# Designing a minibinder against a flavin reductase family protein

The target is a flavin reductase family protein from Hyphomicrobiales, and the sequence used here may represent just one domain of it.

Target sequence: MRRLAATVCVVTCADEDSWHGMTATAVTSVCTQPPAVLVCVNTATAFHARLSASGTFCINLLKSSHVQVSQGFAGDLKGIERFERGNWRLARRLPYLVDAQANLFCKTASVVHFGTHGIFIGCIEHVRLAEDTAPLVYQDGHYVTTSQLAGS

Starting binder sequence: HKLTEEQKQSMLRAIVRAIAAVADGLLSREQFVNLAKELYKELAPLYADVTDEEVDETINENADEMYAEFVEYFKAKQ

Predicted complex (target, then binder):
């Protein structure tokens, strides 16, 4: 991870009582039809239990303006207080970040457990995309963003 | 129906990255292949009817490349 650049996401789900979420960089997409995602979640986290019970989740790809949102879900805040940073709404019974780079609304198809993690395989059922591109990236212990390479 | 080669490679790449993310230590090739088969067995049926033999064939045919990529990603994670 130290040399690898990773897109920063907040993975969200909900139950009858509350909204739940976790900052994640271990998210991989599969370009198939329909598209799928693999999300790796530590089994020791409270979020793992909530995600397992939910059966649906939203992946919120963050923009460079969302550093404080990322930090809130990564440990700065607890419980529902985490949703106080950013403009969160409800769609398909899932909290989603309105101005995210993208929102991927997923249904859990299966979970594969290995070691200390669960690998959640999700089918993407709906996508919201921002018109602008300004992704939040994590590399070598720092939040960074991207720019278009000259000549691309 | 059938997966295109591009769709298969997309799944295999995603599998390599997921295994690298969850591994606590460097897996042996055999451990990696077994987990890759387990993941492919859950992922591929979302798109096509696949047999256990087809899962084995797809993973075995790509195993050397996948494992080399896994080792690269795992070491970069350190």
């Amino acid at each position: 991870m130290r040399r690898l650049a990773a897109t920063v996401c907040v993975v969200t789900c909900a139950d009858e009582d509350s909204w739940h979420g976790m900052t994640a960089t271990a998210v991989t997409s599969v370009c198939t039809q329909p598209p799928a995602v693999l999300v790796c979640v530590n089994t020791a986290t409270a979020f793992h239990a909530r995600l397992s019970a939910s059966g649906t989740f939203c992946i919120n790809l963050l923009k460079s303006s969302h550093v404080q949102v990322s930090q809130g879900f990564a440990g700065d805040l607890k419980g529902i207080e985490r949703f106080e940073r950013g403009n969160w709404r409800l769609a398909r019974r899932l909290p989603y970040l309105v101005d995210a780079q993208a929102n991927l609304f997923c249904k859990t198809a299966s979970v594969v457990h290995f070691g200390t993690h669960g690998i959640f395989i999700g089918c993407i059922e709906h996508v919201r995309l921002a018109e602008d591109t300004a992704p939040l990236v994590y590399q070598d212990g720092h939040y960074v963003t991207t720019s278009q390479l000259a000549g691309s | 129906h059938k997966l295109t080669e591009e769709q298969k490679q997309s799944m295999l790449r995603a599998i390599v990255r997921a295994i690298a993310a969850v591994a606590d230590g460097l897996l042996s090739r055999e451990q990696f292949v077994n987990l890759a088969k387990e993941l492919y067995k859950e992922l591929a049926p979302l798109y096509a009817d696949v047999t256990d033999e087809e899962v084995d064939e797809t993973i075995n045919e790509n195993a050397d490349e996948m494992y080399a990529e896994f080792v690269e990603y795992f070491k970069a994670k350190q």

The site on the target is made of β-strands and nearby loops. The strands supply side chains such as L38, C40, S110, V112, F114, I119 and I121, while the loops include the N-terminus and the stretch from C31 to P35. The binder has 78 residues and three helices.

All structures and binding effects described here are computed, and none has been measured. Each candidate adds mutations to the working design, the best so far, and is compared with it. Mutations always belong to the binder, and target residues are labelled as such. Because the mutations come in pairs, an outcome belongs to the pair, and its explanation is an inference.

## S10T and A18F

Both positions lie in helix 1. S10 hydrogen-bonds to the backbone of target C31, and A18 rests on target L38.

Computed binding stays about level, so the working design is unchanged. T10 touches target C31 and T32 without the hydrogen bond. F18 spreads across target T28, L38, V39, C40 and I119, while binder V22 loses target H117 and I119. The ring may simply be trading its neighbor's contacts for its own.

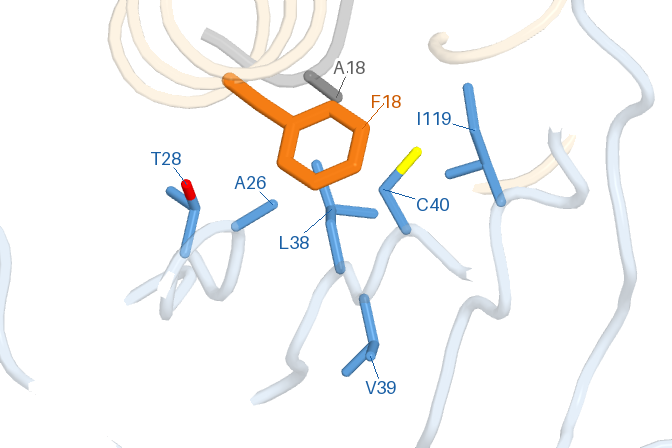
A18F near target T28, L38, C40 and I119, with the old side chain gray, the new one orange and target residues blue. The close-ups each come from a single predicted structure, whose polar contacts are dashed; some don't hold up in repeat predictions, and the text doesn't count them.

## A14Y and V22I

In helix 1, A14 only grazes target T28, S29, V30 and L38. V22 sits against target C40, F114, H117 and I119.

By the model, this candidate is far less likely to bind. Y14 hydrogen-bonds to the backbone of target V27 and L38, but I22 keeps only C40 and I119, and binder Y47 loses its hydrogen bond to target T32. The added bulk may displace the helix, costing more than the new bonds return.

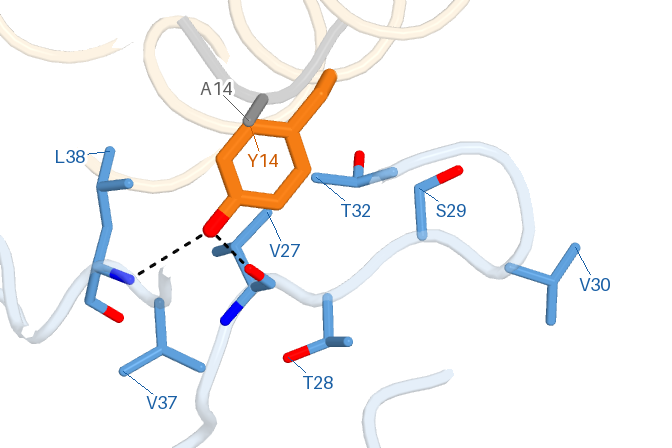
A14Y beside target V27, T28, S29 and L38.

## L39D and E42Q

In helix 2, L39 lies on target V112 and I119. E42 hydrogen-bonds to target S110 and also touches V112.

Computed binding drops steeply, and the binder can no longer be placed reliably. L39D is the natural suspect, because burying a carboxylate against nonpolar side chains strips away its water with nothing in exchange. E42Q may also contribute.

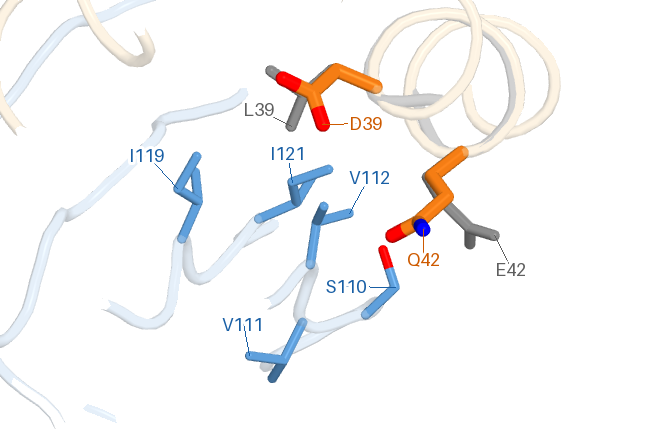
L39D and E42Q, overlaid on the earlier design's pose, near target S110, V112 and I119.

## A21G and L43I

A21 in helix 1 brushes target A26 and C40. L43 in helix 2 contacts target L38 and I121.

The pair lowers computed binding. G21 has no lasting target contact, while I43 keeps the same partners, so the contacts explain little. Glycine and β-branched isoleucine both favor helices less than the residues they replace, which could matter here.

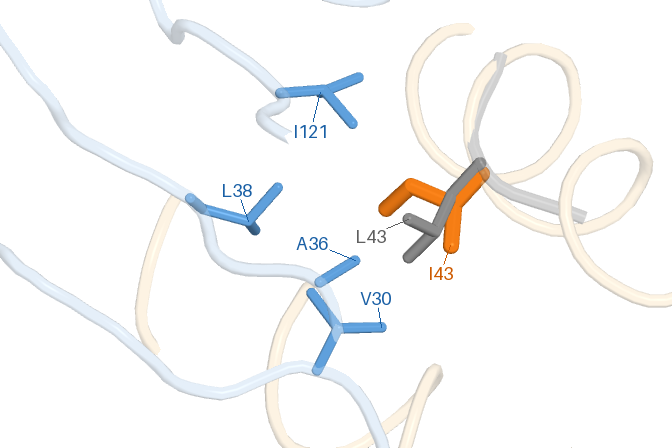
L43I among target V30, A36, L38 and I121.

## Q7H and A76L

Q7 in helix 1 touches target T32, and A76 in helix 3 touches target L4.

The model finds this candidate about as likely to bind as the working design, and it is not adopted. H7 retains T32. L76 retains L4 and forms a backbone hydrogen bond with target R3, an interaction that needs no particular side chain. These peripheral positions seem to accept the substitutions.

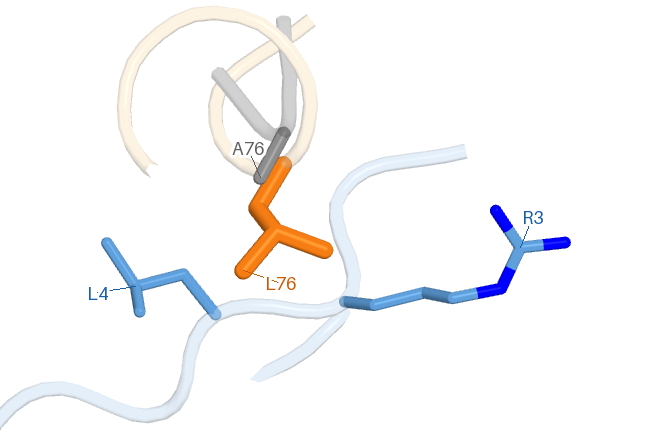
A76L next to target R3 and L4.

## R17K and Y47W

R17 in helix 1 leans on target T28. Y47 in helix 2 lies along target T32, Q33 and P34, hydrogen-bonding to T32 and the backbone of P34.

There is little change in computed binding, and the working design stands. K17 still reaches T28. W47 preserves the tyrosine's interactions, adding contact with target A36 and a hydrogen bond to the Q33 backbone. Both rings offer a flat face and a hydrogen-bond donor, which may be what this loop needs.

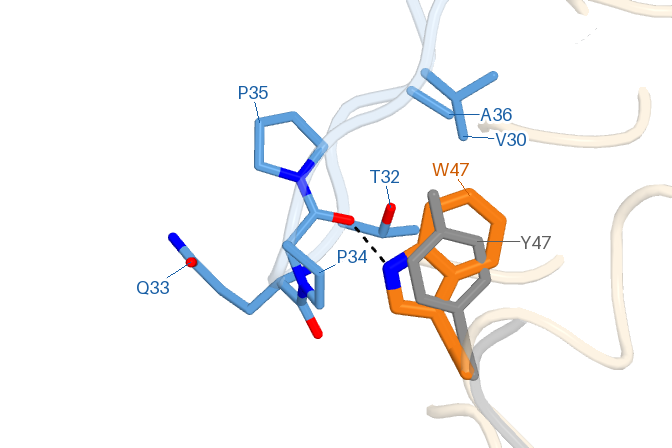
Y47W along target T32, Q33, P34 and A36.

## Q7L and L27R

Q7 contacts target T32, while L27, in the loop after helix 1, rests against target F114.

Here computed binding goes down sharply. L7 shifts to target C31, R27 stays on F114, and binder Y47 loses both its contact and its hydrogen bond with target T32. A loosened hold on that loop could be responsible, as could a charge beside the nonpolar F114.

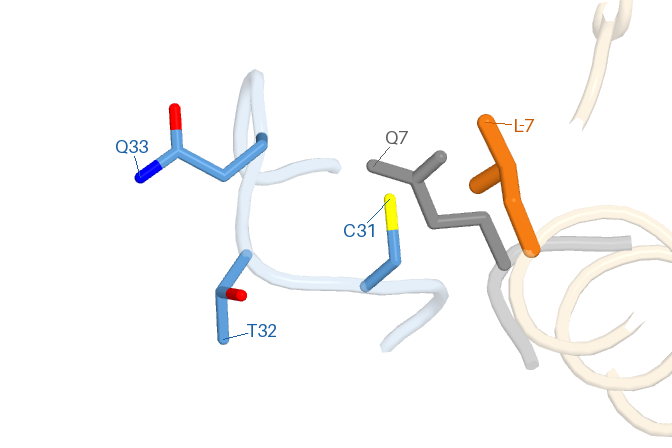
Q7L beside target C31, T32 and Q33.

## A23R and Y47D

A23, a loop residue, has no consistent target partner. Y47 covers and hydrogen-bonds to the target loop from T32 to P34.

The resulting binder is much less likely to bind, by the model, and has no dependable docked arrangement. Aspartate lacks the ring, reach and donor group that tyrosine and tryptophan share. That makes Y47D a plausible cause, although A23R is not tested separately.

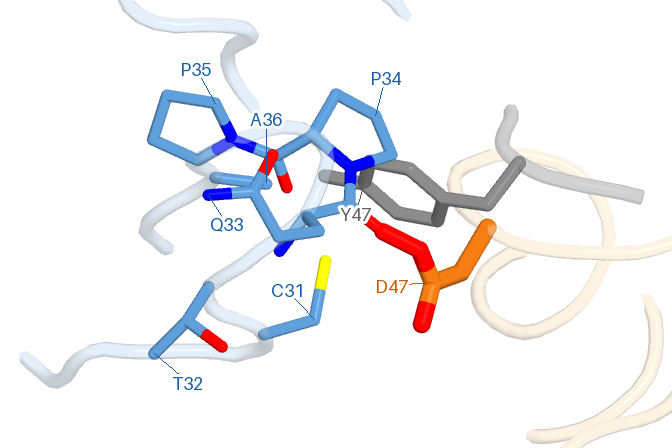
Y47D with target T32, Q33 and P34.

## I15S and E42L

I15 in helix 1 makes no regular contact with the target. E42 meets target S110 and V112, with a hydrogen bond to the serine.

Computed binding declines. L42 touches target S110, V112 and I121 but cannot form that bond, and binder S10 loses its own bond to target C31. S15 remains off the interface, yet replacing a hydrophobic isoleucine could loosen the binder's fold.

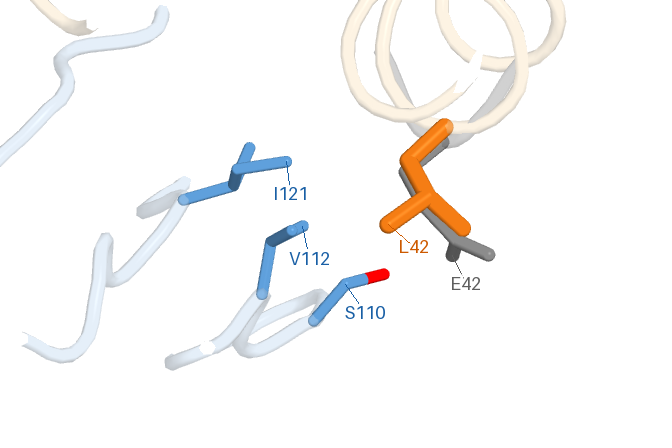
E42L facing target S110, V112 and I121.

## L27D and L46A

The loop residue L27 contacts target F114, and L46 in helix 2 reaches target C123.

With these mutations, the model rates the binder less likely to bind. D27 stays next to F114, but a carboxylate is a poor partner for an aromatic face. A46 no longer holds any target contact. Either loss of nonpolar surface could account for the decline.

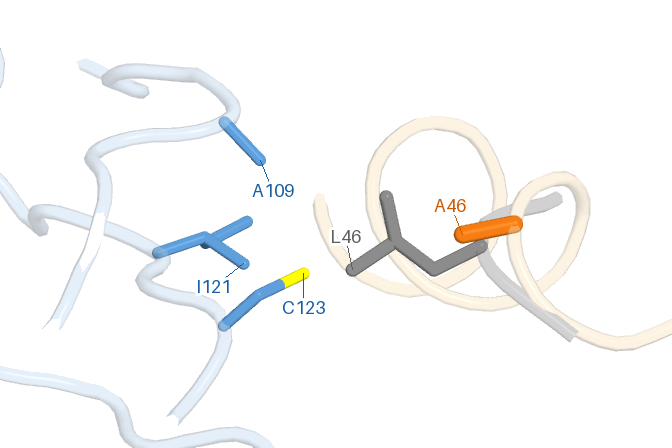
L46A near target A109, I121 and C123.

## A14G and V22F

A14 skims the target strand from T28 to V30, along with L38. V22 occupies the patch formed by target C40, F114, H117 and I119.

Computed binding is essentially unchanged, and neither mutation is kept. G14 just brushes V30. F22 keeps C40 and I119 but exchanges F114 and H117 for target A26, T28 and L38. A ring apparently fits here by using a different part of the surface.

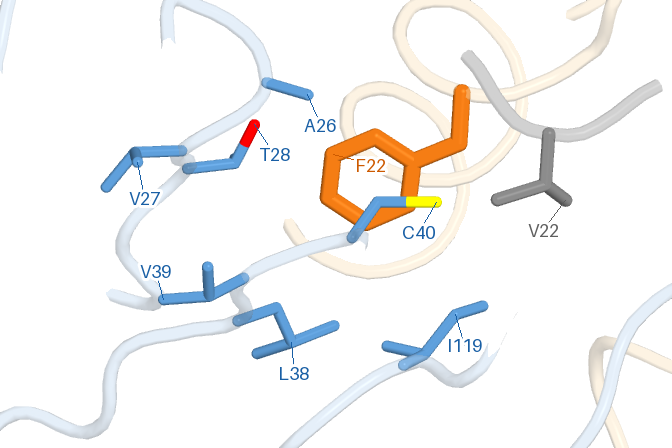
V22F among target A26, T28, L38, C40 and I119.

## V22Y and E42T

V22 again starts against target C40, F114, H117 and I119, and E42 against target S110 and V112.

A large fall in computed binding follows. Y22 contacts target A26, C40, F114 and H117 and hydrogen-bonds to the C40 backbone, but leaves I119. T42 touches target V112 and I121 and loses S110. Since phenylalanine is tolerated at position 22 in another pairing, size alone is an unlikely explanation. Burying the hydroxyl or losing the S110 interaction may be the cost.

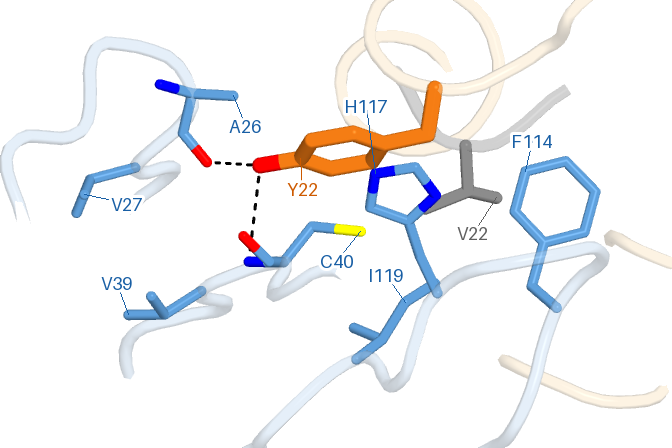
V22Y near target A26, C40, F114 and H117.

## E42D and K77M

E42 touches target V112 and hydrogen-bonds to target S110. K77 in helix 3 contacts target M1, sharing a backbone hydrogen bond with it.

Computed binding goes up, and this candidate becomes the working design. D42 keeps the bond to S110 but gives up V112. M77 only grazes target R2 and L4, and binder Y47 gains target A36. The contacts offer no clear explanation, though removing a positive charge near target R2 and R3 might reduce repulsion.

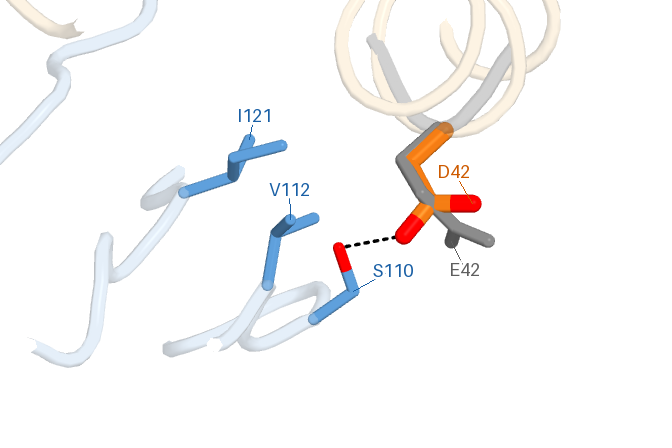
E42D opposite target S110, V112 and I121.

## A14G and A23Q

In the new working design, A14 rests on target T28, and the loop residue A23 lightly touches target F114.

This candidate is less likely to bind, by the model. G14 makes only glancing contacts, and Q23 brushes target R2. Binder D24 gains hydrogen bonds to target T116, but A18 loses target I119 and Y47 loses target A36. A14G causes no net loss when paired with V22F, so either Q23 is responsible or the effect of glycine depends on its surroundings.

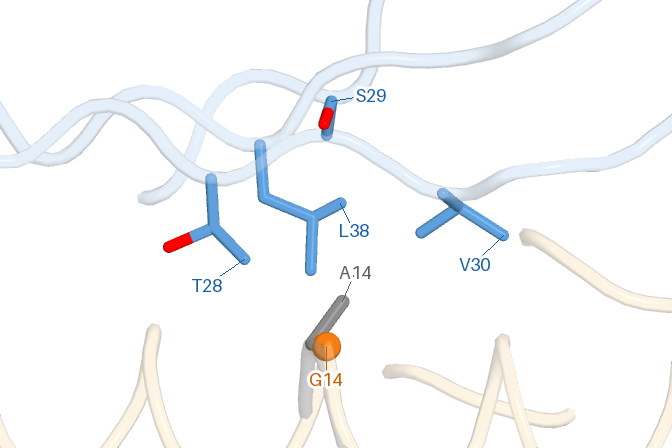
A14G across from target T28, S29, V30 and L38.

## L12M and V22I

L12 in helix 1 has no stable target contact, while V22 meets target C40, F114, H117 and I119.

Computed binding goes down. M12 stays off the interface, and I22 keeps all of valine's partners. However, binder S10 loses packing against target C31, and binder M11 loses target V30 and T32, suggesting a shift in helix 1. Both candidates carrying V22I fare worse, which casts suspicion on it without isolating it.

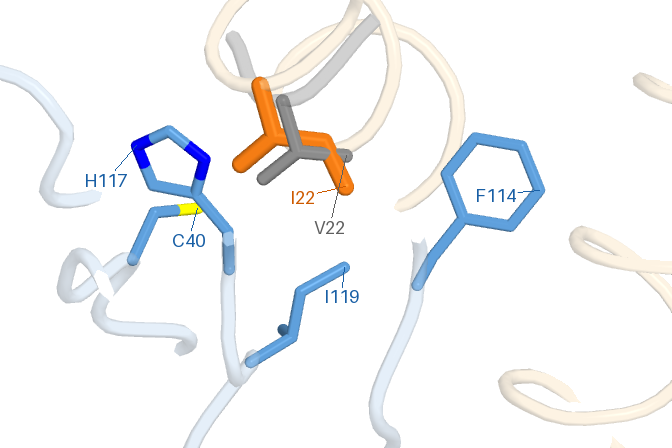
V22I against target C40, F114, H117 and I119.

## L3P and D42E

L3, in the binder's N-terminal loop, has no persistent target partner. D42 contacts and hydrogen-bonds to target S110.

By the model, the candidate is more likely to bind, and it takes over as the working design, with M77 retained. P3 stays off the interface. E42 regains target V112 but shows no hydrogen bond to S110, so that bond appears dispensable. Binder Q7 gains a hydrogen bond to the backbone of target Q33, and L43 gains target V30 and L38. Proline may stiffen the approach to helix 1, but its effect cannot be separated from the return to glutamate.

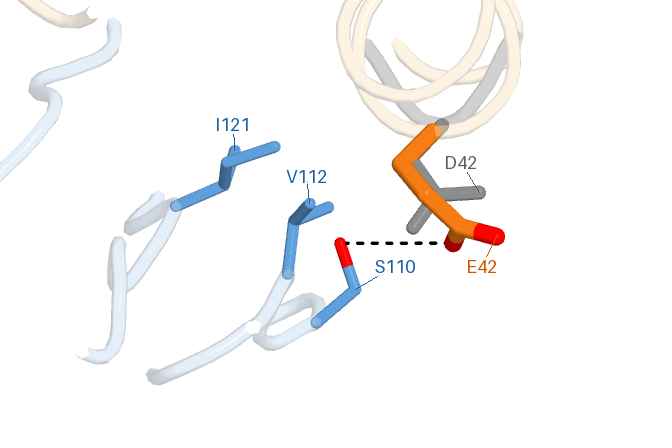
D42E beside target S110, V112 and I121.

## E6K and L43T

E6, near the binder's N-terminus in helix 1, scarcely reaches target T32. L43 nestles among target V30, L38 and I121.

Computed binding falls heavily, leaving no trustworthy placement of the binder. Threonine is smaller, more polar and less suited to a helix than leucine, so it probably fills this hydrophobic patch poorly. The charge reversal at position 6 could add to the loss.

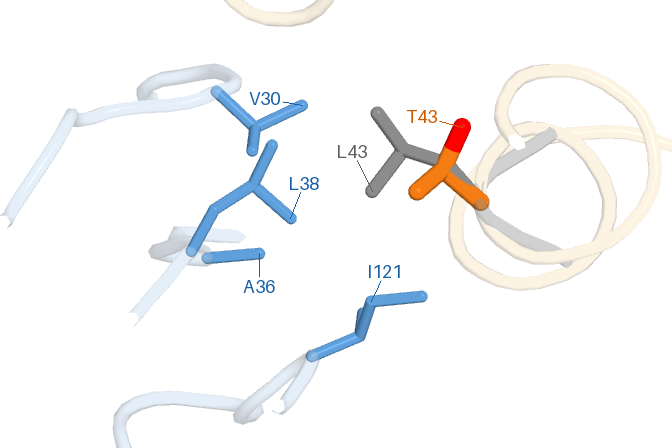
L43T among target V30, A36, L38 and I121.

## The final design

The best design overall is the candidate made with L3P and D42E.

Final binder sequence: HKPTEEQKQSMLRAIVRAIAAVADGLLSREQFVNLAKELYKELAPLYADVTDEEVDETINENADEMYAEFVEYFKAMQ

It has a confidently predicted interface and is far more likely to bind than the starting design, by the model. Position 42 has returned to glutamate, so the net mutations are L3P and K77M. Both lie near the ends of the binder, and neither is tested alone.

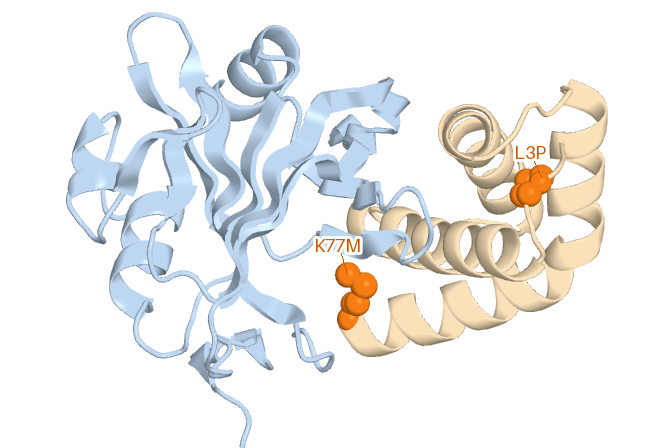
The final complex, with the target pale blue, the binder pale orange and side chains that differ from the start as orange spheres.

## What the predictions favor

The predictions favor a nonpolar face against the target's strands. Binder A18 and V22 cover target L38, C40 and I119, while L39 and L43 cover target V112, I119, V30, L38 and I121. Leucines at binder positions 27 and 35 meet target F114, and L46 meets target C123. Phenylalanine is tolerated at 18 or 22 in the pairings tried, without a net gain.

At the edges, the model favors an aromatic hydrogen-bond donor, tyrosine or tryptophan, at binder position 47, against the target loop around P34. Polar Q7 and S10 bond to the backbone of that same loop. Position 42 fares best with an acidic side chain beside target S110, and position 14 with a small one. Proline at 3 and methionine at 77 are favored in combination.

The mutations to avoid, with the caution that each comes paired with another, are charges at binder positions 27, 39 and 47, shorter side chains at 43 and 46, and isoleucine at 22 or 43. Tyrosine at 14 or 22 also accompanies large predicted losses despite forming new hydrogen bonds, so extra contacts alone are a poor guide to computed binding.